# Side chains at the interface of a nanobody and a Mesorhizobium protein

The target is a transport-associated OB type 2 domain-containing protein from Mesorhizobium.

Target sequence: MFRSAGGLILPLPVGARPTDAAGRELVYGIRPEHIRATAQGMPGTVTLLEATGSEIFAKVDCAGEEIACLFRERLPLKQGAQIRIEVDRACAHLFDAKTGRRM

Starting nanobody, numbered sequentially along the chain: QWQLVESGGGLVQAGGSLRLSCTASGRTISRNRMGWYRQTAGNEREWVAYISSSGSTNYADSVKGRFTISRDNAKNTVYLQMNSLKPEDTAVYYCAASDPSWSLIGRGGGPDSWGQGTPVTVSS

Folding the sequences together gives this model.
């Protein structure tokens, strides 16, 4: 599991090895379209919304982490709404925090 | 074609200050996480600071308390105020814009586009 400084817990990306993370600070990266609103997801608060057509771009605060999401479904969201989101670990990546290189 | 152009680098005595600027052209940076990296000869670039699109800031431990990142979206510009400079701060400083197609979680650098760099030399 990846742990953020604020205590947010995320699943390791598919194929990530614990030795790749040993002794390194990491940044967890995922494209916003690979984050889904789910009943089982981690809780967050919507802090920004921009709706265009069938897509909604949202910024969601999860345990102090600002997470960009692109929802391709019609969701009746408004700023301040409580939502649960889930990352697709098959589409997640780790970056070296010092250099920005993808691991 | 869009570009990031850094300025404000130069030679400064230890203990001194410099303010770096980075202006983007060709695109608005209001949605980008913006940051600064630096690179010394023979070493990889290292992340220095970032500022989120909403203005939240984070710093590498080596510069925390001495450097301040800020942004002015109306001027499409990001600043790095560097105070209490030390010789080990000598580097080429690069402005960086995060690819807005990534959601990034955690302190540190990520997949970025970079400018040409502005050299900073801190003499003892």
């Amino acid at each position: 599991m990846f742990r953020s400084a604020g205590g947010l817990i995320l699943p390791l990306p598919v194929g990530a090895r614990p030795t790749d993370a040993a002794g390194r600070e990491l940044v967890y990266g995922i494209r916003p379209e690979h984050i889904r609103a789910t009943a089982q997801g981690m809780p967050g608060t919507v802090t920004l919304l921009e709706a265009t057509g069938s897509e909604i771009f949202a910024k969601v605060d999860c345990a102090g982490e600002e997470i960009a999401c692109l929802f391709r479904e019609r969701l009746p969201l408004k700023q301040g709404a409580q939502i649960r989101i889930e990352v697709d670990r098959a589409c997640a990546h780790l970056f070296d925090a010092k250099t920005g290189r993808r691991m | 074609q869009w570009q990031l152009v850094e300025s404000g680098g130069g030679l400064v005595q230890a203990g001194g200050s410099l303010r770096l600027s980075c202006t983007a052209s060709g695109r608005t940076i209001s949605r980008n996480r913006m940051g600064w990296y630096r690179q010394t000869a023979g070493n990889e670039r290292e992340w220095v600071a970032y500022i989120s699109s909403s203005g939240s800031t984070n710093y590498a431990d080596s510069v925390k308390g001495r450097f301040t990142i800020s942004r002015d979206n109306a001027k499409n510009t990001v600043y790095l105020q560097m105070n209490s400079l030390k010789p080990e701060d000598t580097a080429v400083y690069y402005c960086a814009a995060s690819d807005p197609s990534w959601s990034l979680i955690g302190r540190g650098g990520g997949p970025d586009s970079w400018g040409q760099g502005t050299p900073v030399t801190v003499s003892s």

All structures and effects on binding described here are a model's predictions, presumably reasonable but not measured.

## CDR3 against the target's strands

Round 1 makes two swaps in the binder's CDR3 loop, W102D and G110D, and the design ranks far worse than the start. Binder Trp102 originally lies against target Gly29, Ile30, Arg31, His93, Phe95 and Arg102, while binder Gly110 only grazes target Phe95 and Gly100. With the aspartates, the model cannot place the nanobody reliably. Burying charges near a phenylalanine ring is probably costly, though neither swap can be blamed alone.

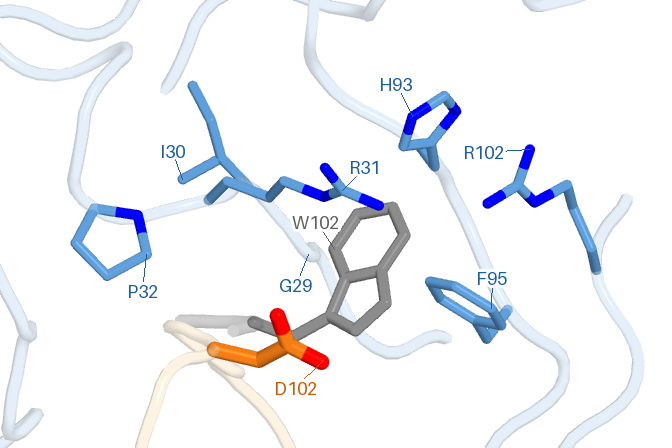
W102D beside target Arg31, His93 and Phe95, with the old side chain in gray, the new one in orange and target residues in blue. Dashes in these pictures mark polar contacts in a single prediction; the text follows the consensus of the predictions, so the two can differ.

Round 2 returns to the start and tries G108T, which is predicted to impair binding greatly. Binder Gly108 just brushes target Val27 and Ala97, yet threonine leaves no dependable complex. A glycine with little contact can still matter: it may fit a tight space or allow a backbone bend that other residues resist.

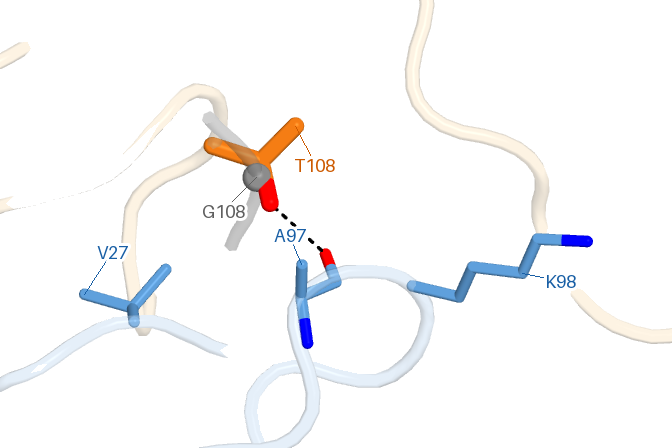
G108T beside target Val27, Ala97 and Lys98.

With S103N in round 3, the modelled interaction gets weaker. Binder Ser103 pairs its backbone with that of target Ile30, hydrogen-bonds to the backbone of target Ala68 and nestles against both. The asparagine variant has no trustworthy placement, perhaps because its longer side chain suits this close approach less well. The start remains the best design so far.

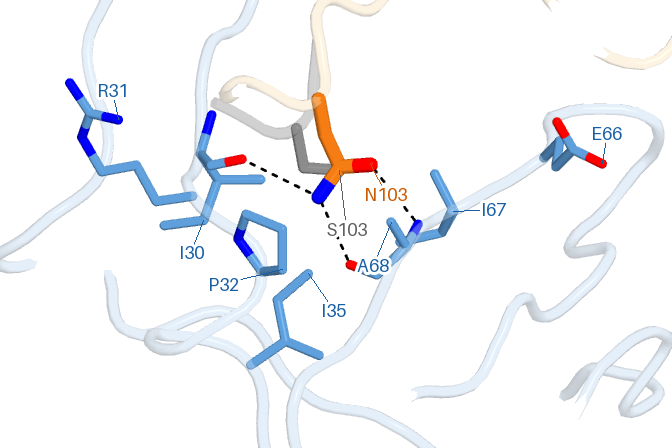
S103N among target Ile30, Pro32, Ile67 and Ala68.

## CDR2 and the target's acidic residues

Round 4 introduces S56R in CDR2 and is predicted to improve binding. Binder Ser56 has no lasting contact with the target, whereas arginine forms a salt bridge with target Asp61, rests on target Gly64 and hydrogen-bonds to its backbone. The long, positive side chain seems to reach an acidic patch that serine cannot. S56R is carried forward.

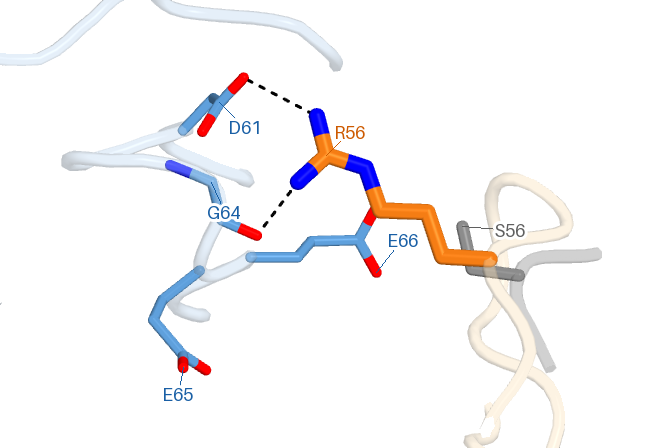
S56R with target Asp61, Gly64, Glu65 and Glu66.

## Along the CDR3 loop and across to CDR1

In round 5, R107Y makes the nanobody less likely to bind, by the model, than the best design so far. Binder Arg107 in CDR3 forms a salt bridge with target Glu25; tyrosine instead leans on target Ala5. In the binder's framework, Glu44 and Glu46 also lose their salt bridges to target Arg101 and Lys98. A small nonpolar contact apparently cannot repay the lost charge pairs, and Arg107 stays.

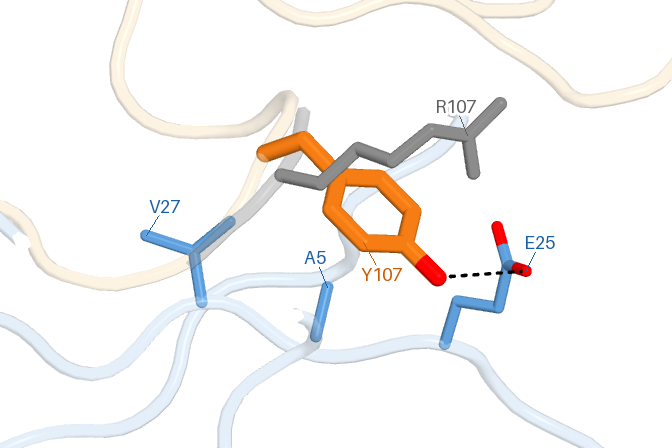
R107Y near target Ala5, Glu25 and Val27.

Round 6 tries I105L, and the design ranks far worse. Binder Ile105 sits among target Phe2, Leu10, Tyr28, Glu65 and Ile67, with a backbone hydrogen bond to Tyr28. With leucine, the model finds no convincing arrangement. The two side chains are equal in size and similarly hydrophobic but branch at different carbons, so shape is the likely issue. Isoleucine also favors the extended backbone used in strand pairing.

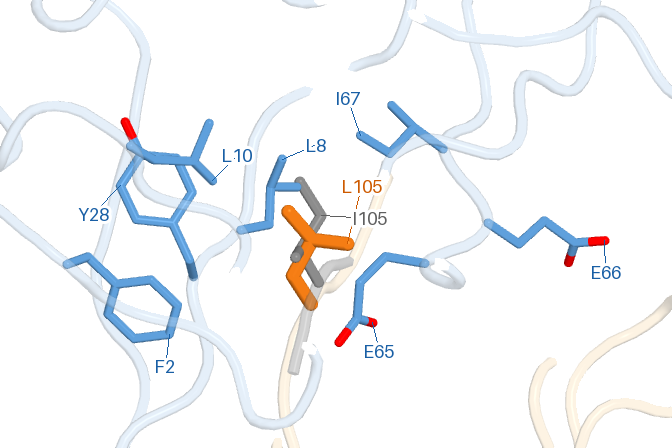
I105L among target Phe2, Leu10, Tyr28 and Ile67.

Round 7 combines R31Y in CDR1 with S103Q, and the modelled interaction gets much weaker. Beforehand, binder Arg31 makes a salt bridge with target Glu50 and touches target Phe57, while binder Ser103 fits against target Ile30, Pro32 and Ala68. The new complex is too uncertain to read. The lost charge, the added bulk at position 103 or both could be responsible, and neither swap is kept.

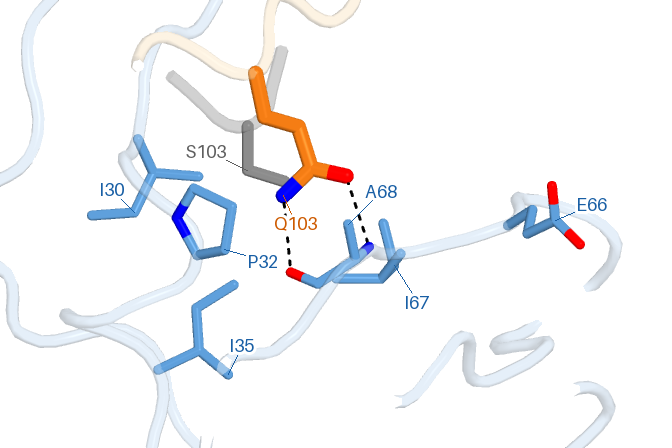
S103Q beside target Ile30, Pro32, Ile35 and Ala68.

G108V, in round 8, is predicted to impair binding severely. The light touch of binder Gly108 on target Val27 and Ala97 again gives way to an unreliable placement. Valine resembles threonine in shape but has no hydroxyl, so their shared result points to bulk or backbone freedom more than polarity.

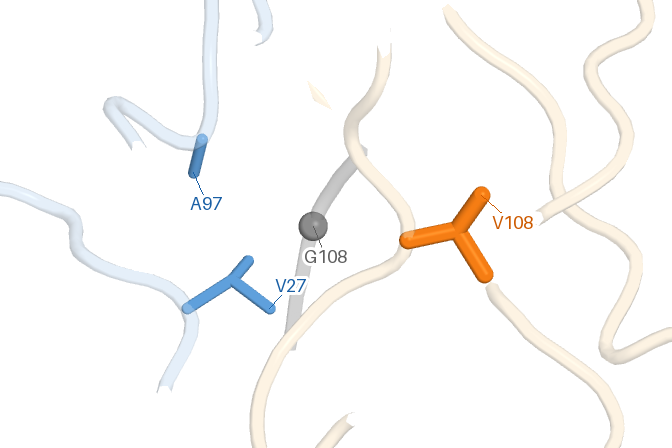
G108V next to target Val27 and Ala97.

Round 9 pairs S101N with G110A, and the design ranks far better. In the best design so far, binder Ser101 only skims target Arg31 and Pro32, and binder Gly110 hardly meets target Gly100. Now Asn101 has a backbone hydrogen bond with target Arg31, and Ala110 rests on target Phe95.

Other binder residues gain contacts too: Asp99 forms a salt bridge with target Arg31, Pro111 meets target Gly100, and Arg56 lies along target Glu66. In exchange, binder Arg31 and Glu44 lose their salt bridges, and binder Glu46 stops packing against target Lys98. A better-seated CDR3 may outweigh these losses, although the credit cannot be divided between the swaps. Both are carried forward with S56R.

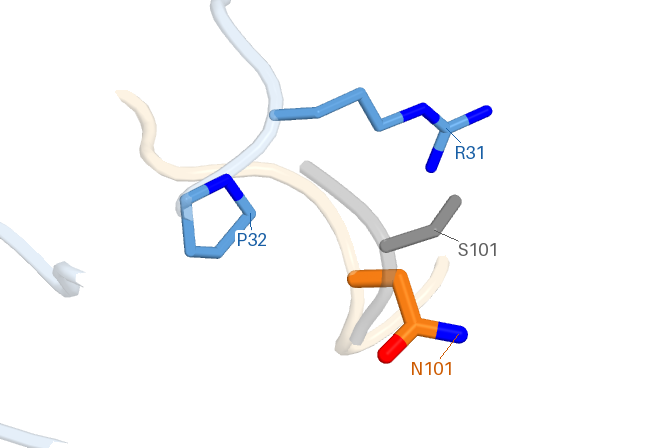
S101N with target Arg31 and Pro32.

In round 10, G108M and A110I together leave the nanobody much less likely to bind, by the model. Binder Gly108 lies close to target Val27 and Ala97, and binder Ala110 against target Phe95, but the larger pair yields no credible complex. Crowding is plausible. Since replacing Gly108 alone has already ranked far worse, this says little about isoleucine at position 110.

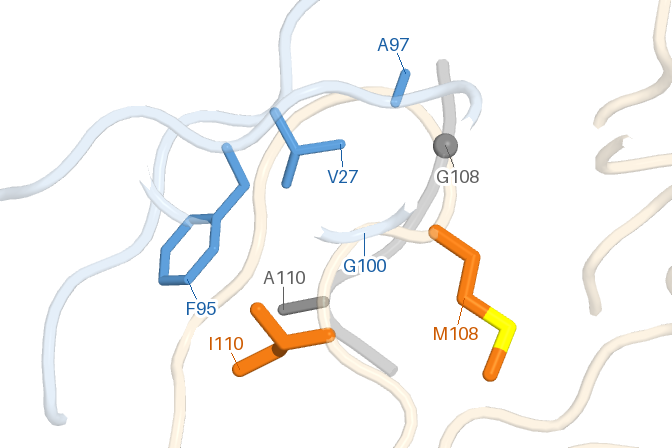
G108M and A110I near target Val27, Phe95, Ala97 and Gly100.

## The middle of CDR3 and the strand from target Val27 to Ile30

Round 11 brings in W102E and S103D, which are predicted to impair binding sharply. Binder Trp102 covers the surface around target Gly29 and Phe95, and binder Ser103 bonds to the backbones of target Ile30 and Ala68. The acidic variant cannot be positioned with confidence. Its carboxylates would probably have to shed water to face nonpolar groups and backbone carbonyls, a cost the nearby target arginines do not seem to offset.

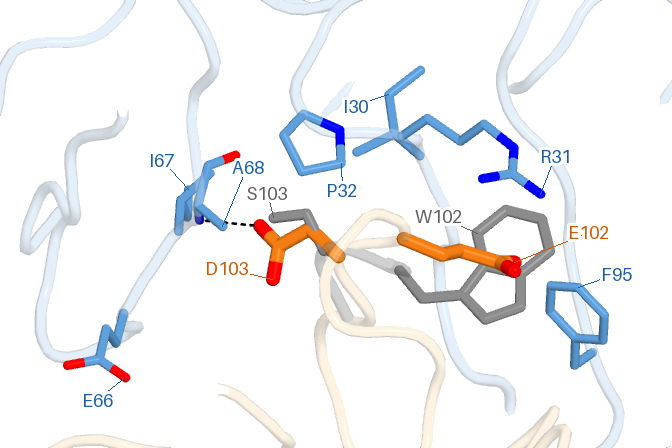
W102E and S103D with target Ile30, Arg31, Ala68 and Phe95.

After L104M in round 12, the design ranks far worse. Binder Leu104 rests against target Val27, and methionine does the same, so the contacts do not explain the drop. One possibility is that branched leucine holds the loop in shape better than a flexible, unbranched chain.

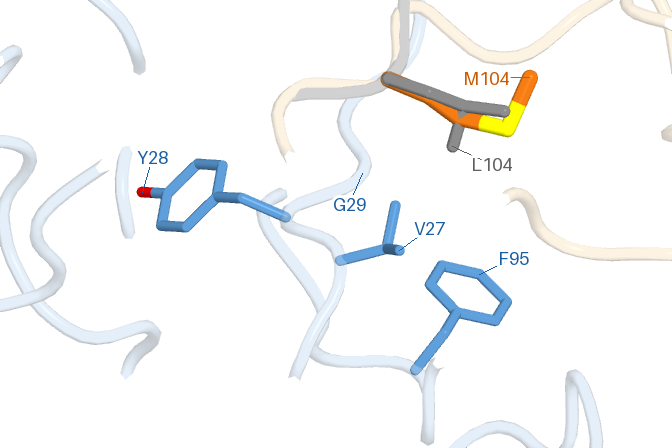
L104M beside target Val27, Tyr28, Gly29 and Phe95.

Round 13 tests L104R at the same position, and the modelled interaction becomes much weaker. Where leucine meets target Val27, arginine gives no reliable structure of the complex. A charge probably suits this nonpolar spot poorly, and the methionine result suggests that leucine's shape matters as well. Leu104 stays.

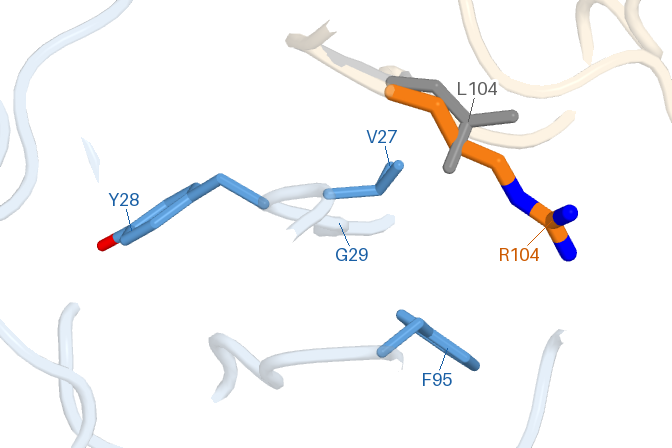
L104R with target Val27, Tyr28, Gly29 and Phe95.

W102I, in round 14, is predicted to improve binding. Isoleucine keeps the tryptophan's contacts with target Gly29, Ile30 and Arg31 but gives up target His93, Phe95 and Arg102. Meanwhile, binder Glu46 settles against target Lys98 again. Touching more residues is thus no guarantee of a better rank: a compact, β-branched hydrophobe may cover the essential surface while supporting the neighboring backbone pairing. W102I joins the best design so far.

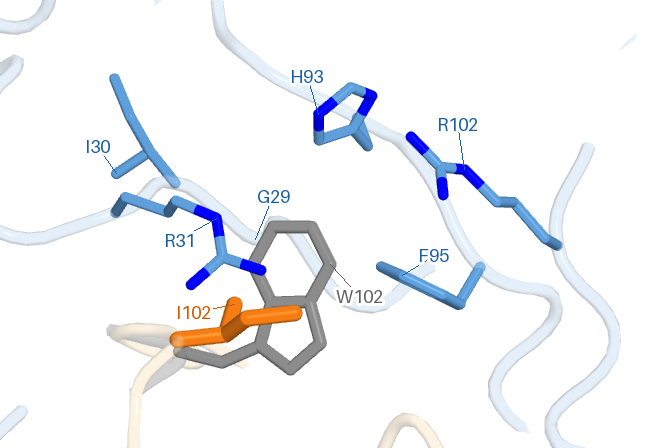
W102I among target Gly29, Ile30, Arg31, His93, Phe95 and Arg102.

Round 15 repeats S103N on this new background, where it ranks far worse. Like serine, binder Asn103 bonds to the backbones of target Ile30 and Ala68, and it adds a further bond to Ile30 and packing against target Ile67 and Ala68. In CDR2, however, binder Ser53 loses its hydrogen bond to target Lys59, and binder Arg56 loses both its salt bridge to target Asp61 and its packing against target Glu66. Making room for asparagine may shift the nanobody enough to loosen another loop, so Ser103 remains.

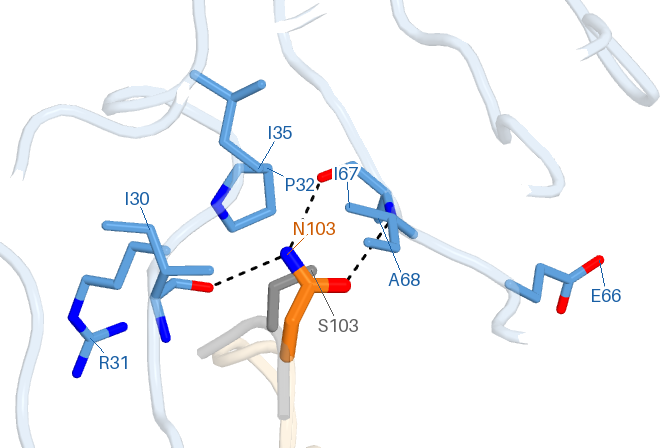
S103N near target Ile30, Glu66, Ile67 and Ala68.

## Around target Glu65 and Glu66

With G106Y in round 16, the nanobody is much less likely to bind, by the model. Binder Gly106 hydrogen-bonds through its backbone to target Glu65, whereas the tyrosine variant has no well-defined position on the target. This close backbone approach may leave no room for a ring, or may need a conformation that glycine adopts most easily.

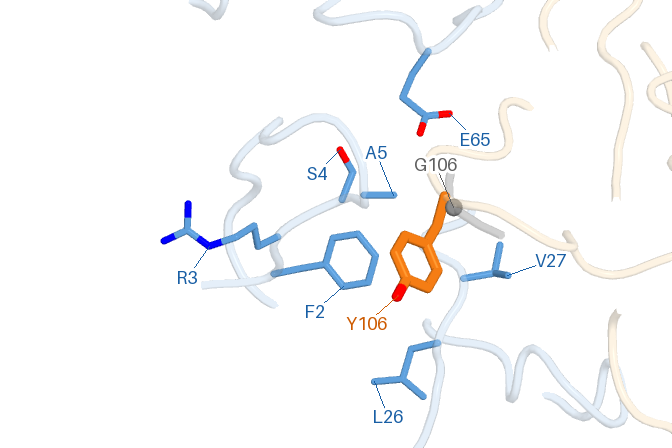
G106Y among target Phe2, Ser4, Val27 and Glu65.

Round 17 tries I105F, and the modelled interaction gets weaker. Binder Phe105 keeps the backbone bond to target Tyr28 and still touches target Leu10, Tyr28 and Ile67, but trades target Phe2 and Glu65 for Leu8, Met42 and Val87. Binder Tyr37 and Arg107 gain contacts with target Thr99 and Ala5, respectively. Against that, binder Arg56 loses a salt bridge to target Glu66, and binder Ser103 no longer presses on target Ile30. The ring seems to fit only by disturbing its neighbors, and Ile105 is retained.

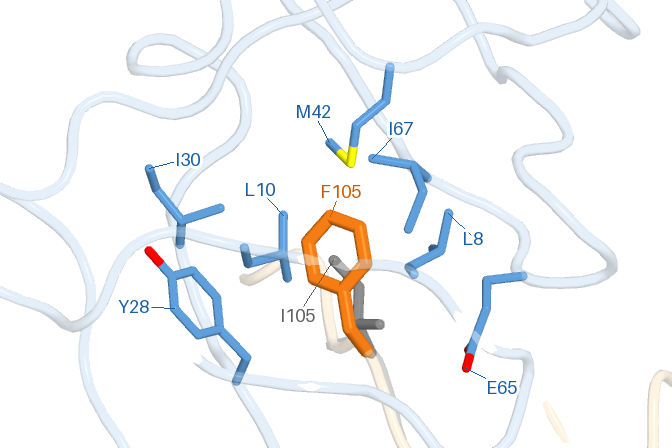
I105F among target Leu8, Leu10, Tyr28, Met42 and Ile67.

Round 18 combines S52R in CDR2 with N101S and is predicted to impair binding greatly. Binder Ser52 has only a glancing contact with target Glu66, and arginine does little more with target Glu65 and Glu66. At binder position 101, a side-chain hydrogen bond to target Arg31 replaces the backbone one. Binder Ser54 loses its hydrogen bond to target Glu66, while binder Arg56 loses its packing there and its salt bridge to target Asp61. A second arginine may crowd or repel Arg56, but the swaps are not tested separately. Neither is kept.

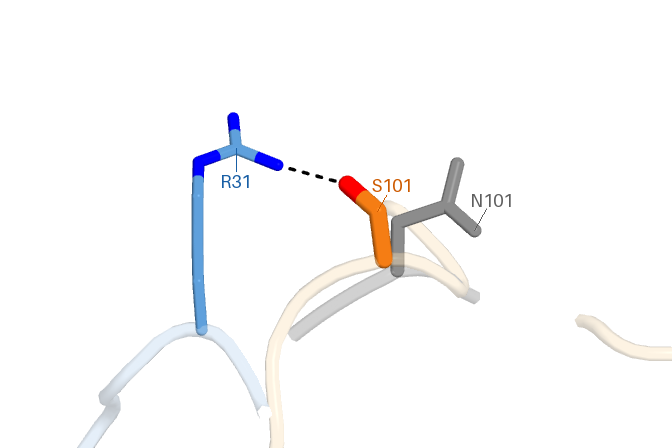
N101S beside target Arg31.

## The interface as a whole

The best design overall carries S56R, S101N, W102I and G110A. It ranks far better than the start, and its interface is predicted with confidence.

Final sequence: QWQLVESGGGLVQAGGSLRLSCTASGRTISRNRMGWYRQTAGNEREWVAYISSSGRTNYADSVKGRFTISRDNAKNTVYLQMNSLKPEDTAVYYCAASDPNISLIGRGGAPDSWGQGTPVTVSS

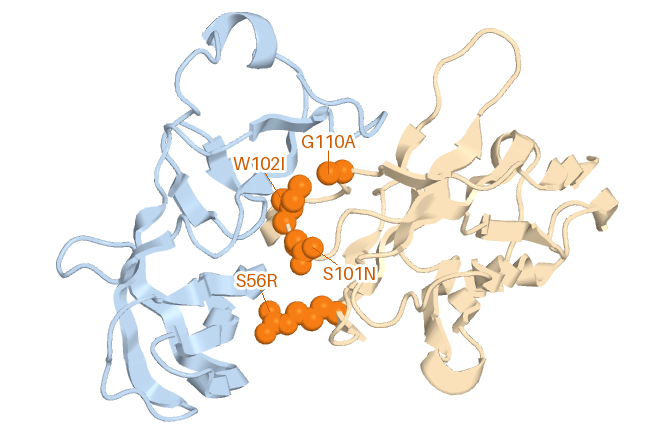
The final complex, with the target in pale blue, the binder in pale orange and side chains that differ from the start as orange spheres.

The predictions favor a binder whose CDR3 pairs with the target's strand, backbone to backbone, through Ser103 at target Ile30 and Ile105 at target Tyr28. The side chains along this stretch need particular shapes: compact, hydrophobic isoleucine at 102, small serine at 103, leucine at 104 and isoleucine at 105. Binder Asn101 and Ala110 are favored as a pair, meeting target Arg31 and Phe95.

Around this core, the model prefers complementary charges, with binder Arg56 facing target Asp61 and Glu66, binder Arg107 facing target Glu25, and binder Asp99 facing target Arg31. The binder's Ser53 and Ser54 supply short hydrogen bonds, and its framework Trp47 pairs with the backbone of target Lys98.

The predictions argue against replacing the binder's Gly106 or Gly108 with bulky or branched residues, enlarging Ser103, or putting charge into positions 102 to 104. Even conservative hydrophobic swaps at 104 and 105 rank poorly, and new local contacts are no advantage here when they come with a looser modelled hold by CDR2.